# Nanobody variants against the iron-binding protein IscA

Target, IscA from Yersinia pseudotuberculosis serotype O:1b: MSISISDSAAQRVSAFLNHRGKGLGLRLGVRTSGCSGMAYVLEFVDEINDDDIVFEDKGVKVIIDGKSMVYLDGTELDFVKEGLNEGFKFNNPNVSNECGCGESFNV

Starting nanobody (VHH): QLQLVESGGGLVQAGGSLRLSCTASGSTYAMGWFRQGPGKEREFVANIDIYDGSMYYADSVKGRFTISRDNAKNTLYLQMNSLKSEDTAVYYCAALDEDSLMKKVWGKGTRVTVSS

A model of the two together, with the target as the first chain:
């Protein structure tokens, strides 16, 4: 089981942590919501909990709680600045459907 | 919470110019403009990255529209020159919230009508 981060996302997360002035990394999670029933959550992490799983890639810690891991296994966190806009993108192999907004999915 | 307030829309003749403004109430890492014309889906117009200043434009507006930002006022501008009837749309400001990384915030929109 693995989580990875692209070069562009790693640079952006590092910049955010530096601007914020604290934090160990970024939590990638899921919650029930949205048009497809699940939604991604990104938030800064100041403390790592006992049931967290920590992936480090390209100098950035990506923190996943154990319950979220089944939904996120194999996901690459990307940051894109091409096309129609910019933002974080989730390249998730577990997805069966996505909402048109790209922030919700089914597995 | 982050709010966006647009202004500057109106009626203008083809070939004319308008400048749209959008003021943000909080920290953003990117801001941009989208538009929705009659009977069309919302489409990207332009954006600017707040961290590195890089800009991107839709092909349909390159050379005619210029995005810019006043950091002191936390205000995004869209200078629209050489306006065409197909530019008629509701223009929406959008921003990426620096404090809630997945949160894209939208303004209520400002209407631009280009008459022939």
């Amino acid at each position: 089981m693995s989580i990875s981060i692209s070069d562009s996302a790693a640079q952006r997360v590092s910049a955010f942590l530096n601007h914020r002035g604290k934090g160990l990394g970024l939590r990638l999670g899921v919650r029930t919501s949205g048009c497809s029933g699940m939604a991604y959550v990104l938030e800064f992490v100041d403390e790592i909990n006992d049931d967290d799983i920590v992936f480090e890639d390209k100098g950035v810690k990506v923190i996943i709680d154990g319950k979220s891991m089944v939904y996120l296994d194999g996901t690459e966190l990307d940051f894109v600045k091409e096309g129609l806009n910019e933002g974080f993108k989730f390249n998730n192999p577990n997805v069966s459907n996505e909402c048109g907004c790209g922030e919700s999915f089914n597995v | 919470q982050l709010q966006l307030v647009e202004s500057g829309g109106g009626l203008v003749q083809a070939g004319g110019s308008l400048r749209l403004s959008c003021t943000a109430s909080g920290s953003t890492y990117a801001m941009g403009w989208f538009r929705q014309g009659p009977g069309k889906e919302r489409e990207f117009v332009a954006n600017i990255d707040i961290y590195d200043g890089s800009m991107y434009y839709a092909d349909s507006v390159k050379g005619r529209f210029t995005i810019s930002r006043d950091n002191a006022k936390n205000t995004l501008y869209l200078q629209m020159n050489s306006l065409k009837s197909e530019d008629t749309a509701v223009y929406y400001c959008a921003a990426l919230d620096e404090d809630s990384l997945m949160k894209k915030v939208w303004g209520k929109g400002t209407r631009v009508t280009v008459s022939s």

The site on IscA comprised a helix carrying Arg12, Ala15 and Phe16, a hydrophobic patch of strand residues including Leu42, Phe44, Phe79, Phe88 and Phe90, and a largely polar loop from Lys81 to Glu86. Numbering is sequential along each chain and follows no antibody scheme.

Every structure and outcome described here was computed, not measured. Each step made one or two swaps in the working design, the best variant up to that point, and was compared with it.

## 1. Position 97

Glycine in place of Asp97 scored below the starting design and was dropped. The aspartate had no steady contact with IscA, yet the variant could not be placed reliably on the target. Contacts did not explain this, though glycine may have loosened the surrounding binder loop.

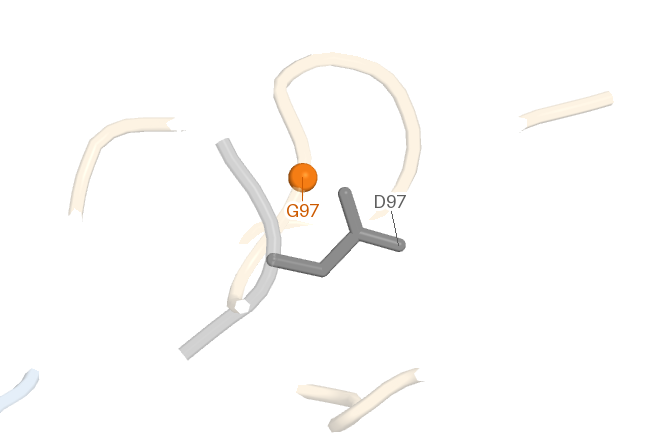
Glycine in place of Asp97, with the old residue gray and the new orange; target residues, blue in close-ups, are too distant to appear here. Dashes in these pictures mark polar contacts in a single prediction; the text goes by what most predictions agree on, which may be fewer bonds.

## 2. Positions 29 and 102

Valine in place of Tyr29, with histidine in place of Met102, came out far behind in the prediction. Tyr29 had rested against target Phe16 and Phe79, and Met102 against target Leu42 and Phe90. The variant had no dependable pose. A shorter side chain and a more polar one probably covered these hydrophobic residues poorly, but their effects could not be separated.

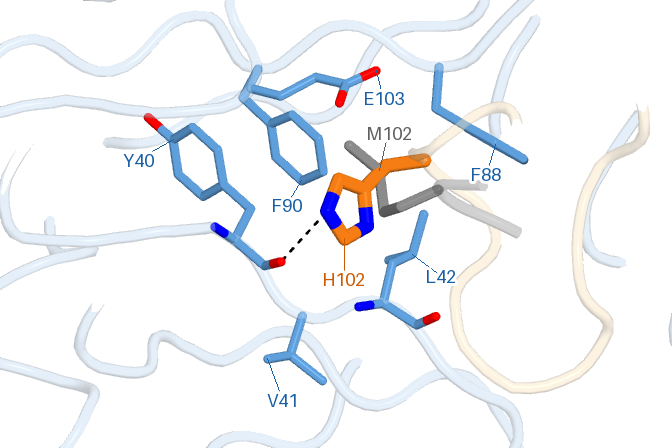
Histidine in place of Met102, near target Tyr40, Leu42, Phe88 and Phe90.

## 3. Positions 50 and 96

Computed binding went down with aspartate in place of Ile50 and glycine in place of Leu96. Leu96 had lain against target Glu86, while Ile50 had no consistent partner on IscA. The new complex was too uncertain to read. The lost packing, the added charge or a more flexible loop could each have contributed.

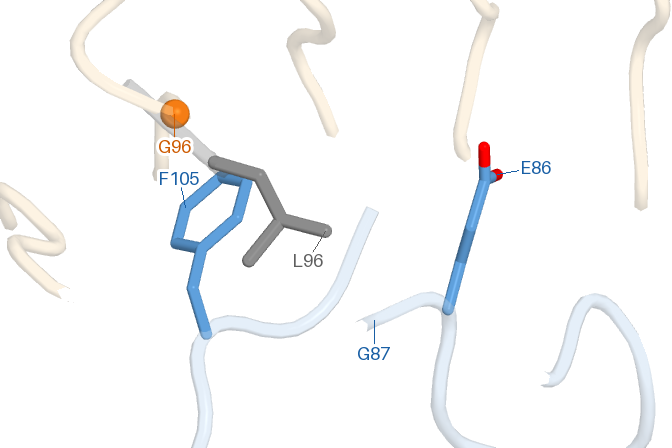
Glycine in place of Leu96, near target Glu86, Gly87 and Phe105.

## 4. Positions 56 and 104

Serine in place of Tyr56, combined with alanine in place of Lys104, was predicted to be very damaging. No convincing arrangement of the two proteins emerged. Tyr56 had only grazed target Gly83, and Lys104 target Asn85, contacts too slight to explain so large a loss.

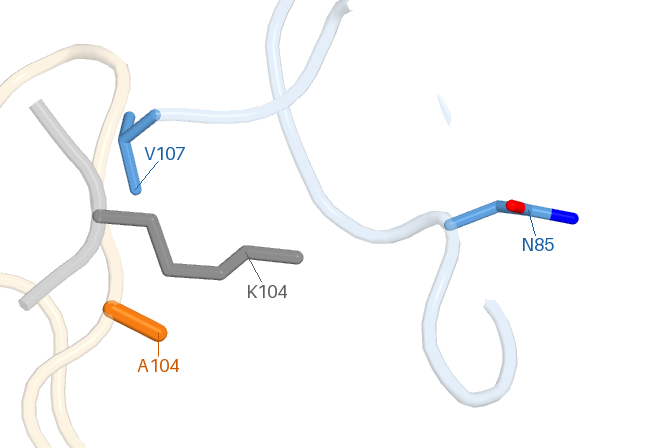
Alanine in place of Lys104, near target Asn85 and Val107.

## 5. Position 101

With tryptophan in place of Leu101, the variant scored below the working design. The leucine had nestled among target Phe16, Leu42, Phe44 and Phe88. The much larger indole ring may not have fitted there, although the variant's placement was too doubtful to confirm this.

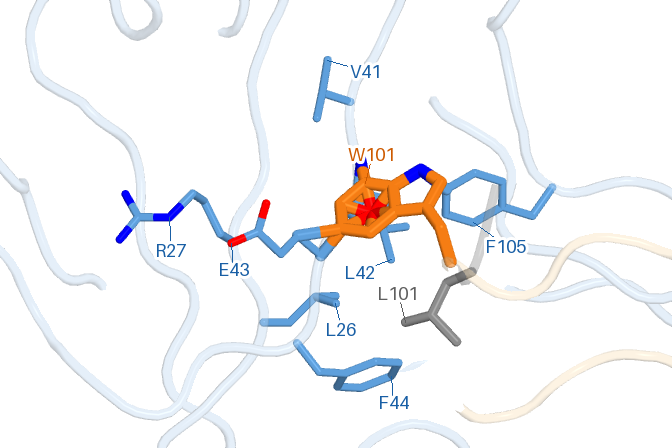
Tryptophan in place of Leu101, near target Leu26, Leu42 and Phe44.

## 6. Position 56

Histidine in place of Tyr56 came out about level in the prediction and was not adopted. Where tyrosine had brushed target Gly83, histidine leaned on target Lys81. Binder Phe44 gained a contact with target Gly83, while binder Ala30 left target Glu86 and binder Glu98 lost its hydrogen bond to target His19. These changes apparently offset one another.

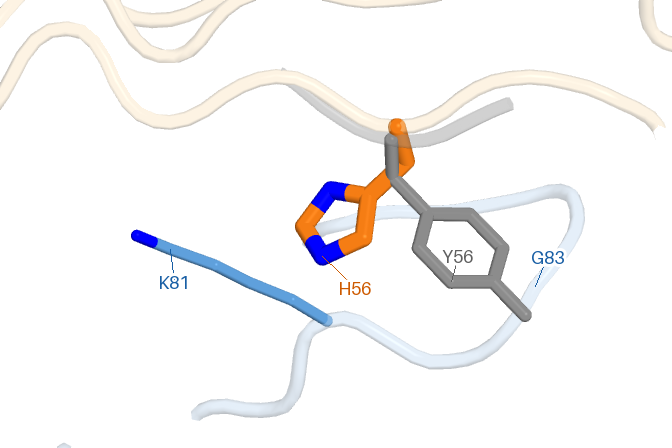
Histidine in place of Tyr56, near target Lys81 and Gly83.

## 7. Position 56

Arginine in place of Tyr56 left computed binding about the same, so the tyrosine stayed. The arginine formed a salt bridge with target Glu86 and hydrogen bonds to the backbone of target Glu82, Gly83 and Asn85, while binder Glu98 lost contact with target Phe16. New polar bonds must pay for displacing water and immobilizing a long side chain, which may be why they brought no net gain.

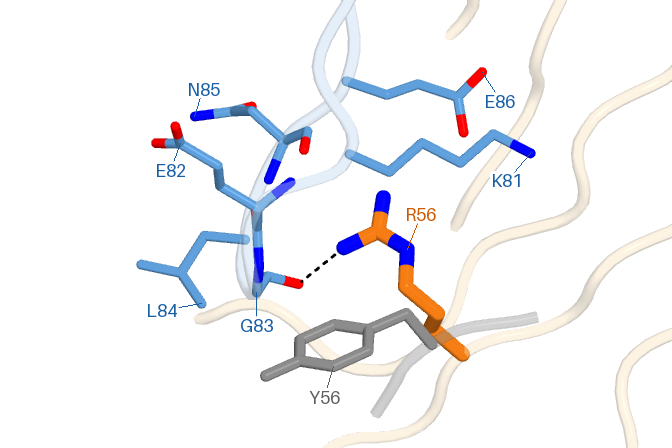
Arginine in place of Tyr56, beside target residues Lys81 through Glu86.

## 8. Position 100

Arginine in place of Ser100 scored slightly above the working design and was carried forward. Neither residue made steady contact with IscA, so the contacts left this small gain unexplained.

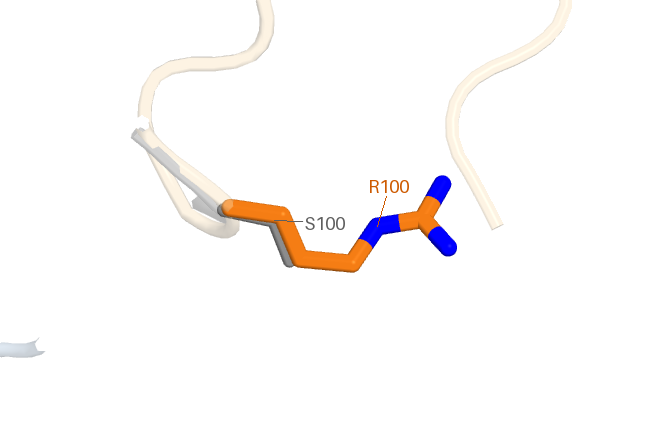
Arginine in place of Ser100, with no target residue near enough to draw.

## 9. Position 51

Aspartate in place of Tyr51 sent computed binding sharply down. The tyrosine had covered target Ala15, Phe16 and His19 and hydrogen-bonded to that histidine. Without it, the nanobody found no credible position. A short, charged side chain was probably a poor substitute for a ring lying over nonpolar helix residues.

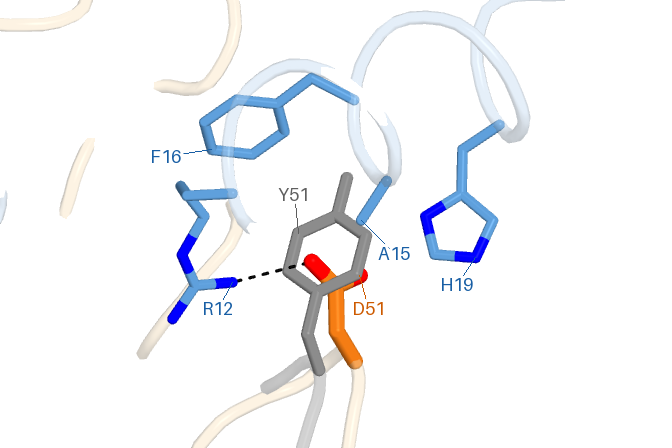
Aspartate in place of Tyr51, near target Arg12, Ala15, Phe16 and His19.

## 10. Positions 29 and 49

Methionine in place of Tyr29, with tyrosine in place of Asp49, scored far below the working design. Tyr29 had met target Phe16 and Phe79. Asp49 had formed salt bridges with target Arg12 and Lys81, despite sitting against the like-charged target Glu86. The variant's pose was unreliable, and losing either the aromatic packing or the charge pairing could have been responsible.

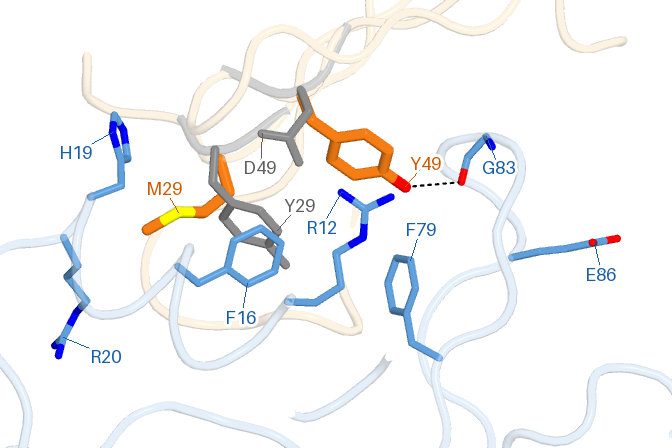
Methionine in place of Tyr29 and tyrosine in place of Asp49, with the old binder laid onto the new pose, near target Arg12, Phe16, Phe79 and Glu86.

## 11. Position 101

Phenylalanine in place of Leu101 came out far behind in the prediction. Leucine's contacts with target Phe16, Leu42, Phe44 and Phe88 gave way to an ill-defined complex. Both aromatic swaps here scored below leucine, suggesting that this patch needed a compact, branched shape as well as hydrophobicity.

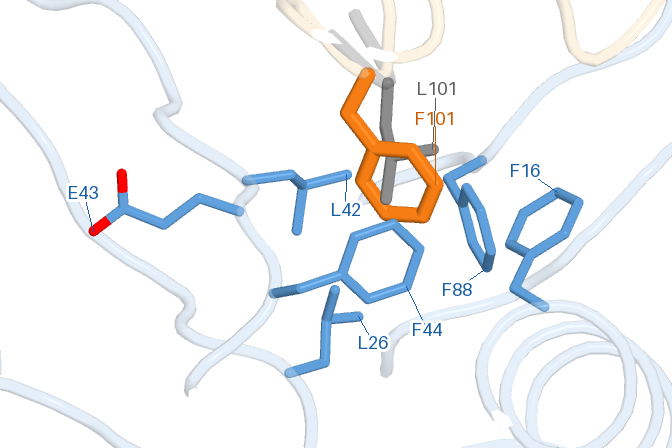
Phenylalanine in place of Leu101, near target Phe16, Leu42, Phe44 and Phe88.

## 12. Positions 29 and 54

Arginine in place of Tyr29 and phenylalanine in place of Ser54 were together predicted to be severely damaging. The swaps removed the ring that met target Phe16 and Phe79 and the serine that hydrogen-bonded to target Lys81, leaving no trustworthy pose. Each variant lacking Tyr29 had scored far below its parent, but each carried a second swap, so the tyrosine's importance remained an inference.

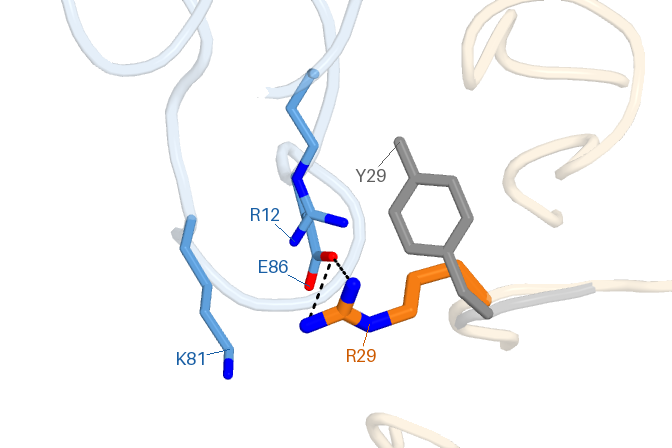
Arginine in place of Tyr29, with the old binder laid onto the new pose, near target Arg12, Lys81 and Glu86.

## 13. Position 99

Computed binding went up with glutamate in place of Asp99, which joined Arg100 in the working design. The swap kept the charge and lengthened the side chain by one carbon. Neither residue consistently touched IscA, so contacts offered no explanation; an effect on the binder loop's shape was one possibility.

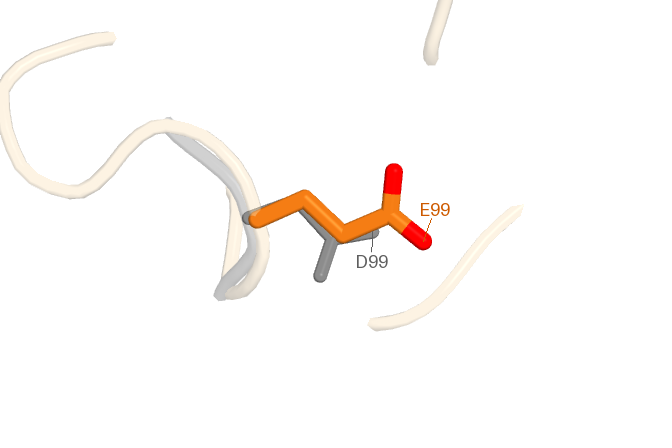
Glutamate in place of Asp99, with no target residue close enough to show.

## 14. Position 98

Leucine in place of Glu98 was predicted to be tolerated, with no real gain, and the working design stayed as it was. Leucine kept the contact with target Phe16 but gave up the hydrogen bond to target His19. Binder Tyr51 lost its hold on both residues, while binder Phe34 reached target Leu84 and binder Asn47 hydrogen-bonded to the backbone of target Gly83. Gains at the target loop seemed to balance the losses.

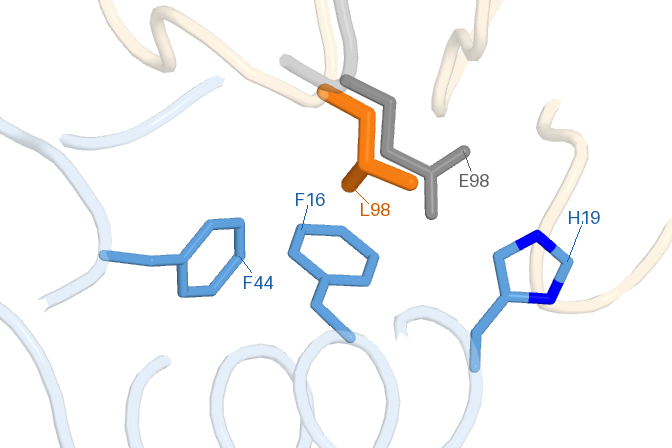
Leucine in place of Glu98, near target Phe16, His19 and Phe44.

## 15. Positions 96 and 98

Arginine in place of Leu96, with leucine in place of Glu98, came out ahead in the prediction, and both swaps were kept. Leu96 had simply rested on target Glu86, whereas arginine hydrogen-bonded to its backbone and formed a salt bridge with target Glu103. Leu98 lacked glutamate's bond to target His19 but touched target Phe44 as well as Phe16.

Elsewhere, binder Tyr29 reached target Phe88, and binder Tyr51 traded target His19 for Arg12. Binder Leu101 left target Phe16 and gained a main-chain hydrogen bond with target Leu42. Since Leu98 alone had made little difference, the gain probably came from Arg96, by itself or in concert with the leucine.

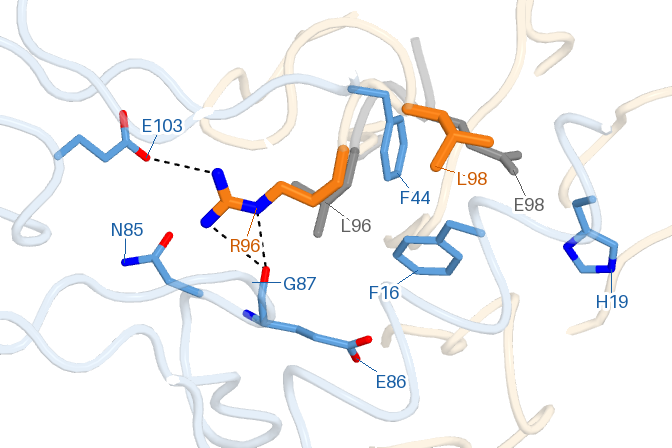
Arginine in place of Leu96 and leucine in place of Glu98, near target Phe16, His19, Phe44, Glu86 and Glu103.

## The best design and what IscA favored

Best design overall: QLQLVESGGGLVQAGGSLRLSCTASGSTYAMGWFRQGPGKEREFVANIDIYDGSMYYADSVKGRFTISRDNAKNTLYLQMNSLKSEDTAVYYCAARDLERLMKKVWGKGTRVTVSS

It differed from the start by Arg96, Leu98, Glu99 and Arg100 and scored far above it. Its interface was predicted with moderate confidence.

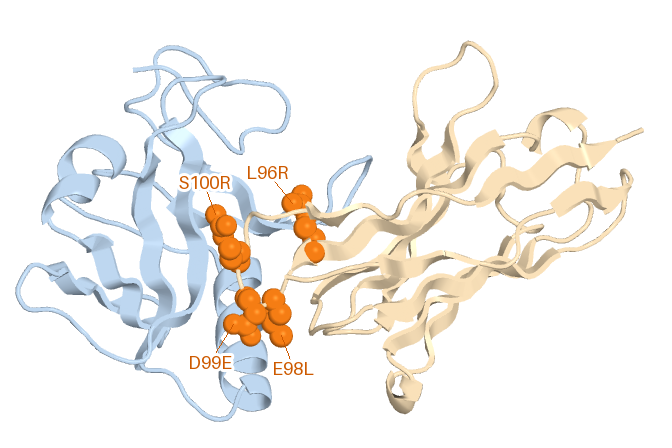
The whole final complex, with the target pale blue, the binder pale orange and the side chains that differ from the start as orange spheres.

The predictions favored nonpolar cover for IscA's helix and strand patch. On the binder, that meant tyrosine at 51, leucine at 101 and, on evidence from paired swaps only, tyrosine at 29 and methionine at 102. Around this core they favored polar partners: binder Asp49 and Asp52 for target Arg12, binder Asp52 and Ser54 for target Lys81, and binder Arg96, tested alongside Leu98, for target Glu103 and the backbone of target Glu86. Binder Glu99 and, slightly, Arg100 were preferred without steady target contact, while position 56 accepted tyrosine, histidine or arginine about equally.

The predictions argued against bulky aromatic rings at binder position 101, aspartate at 51 and glycine at 97. Less directly, they discouraged replacing Tyr29 or Asp49, pairing aspartate at 50 with glycine at 96, and shortening Tyr56 and Lys104 together.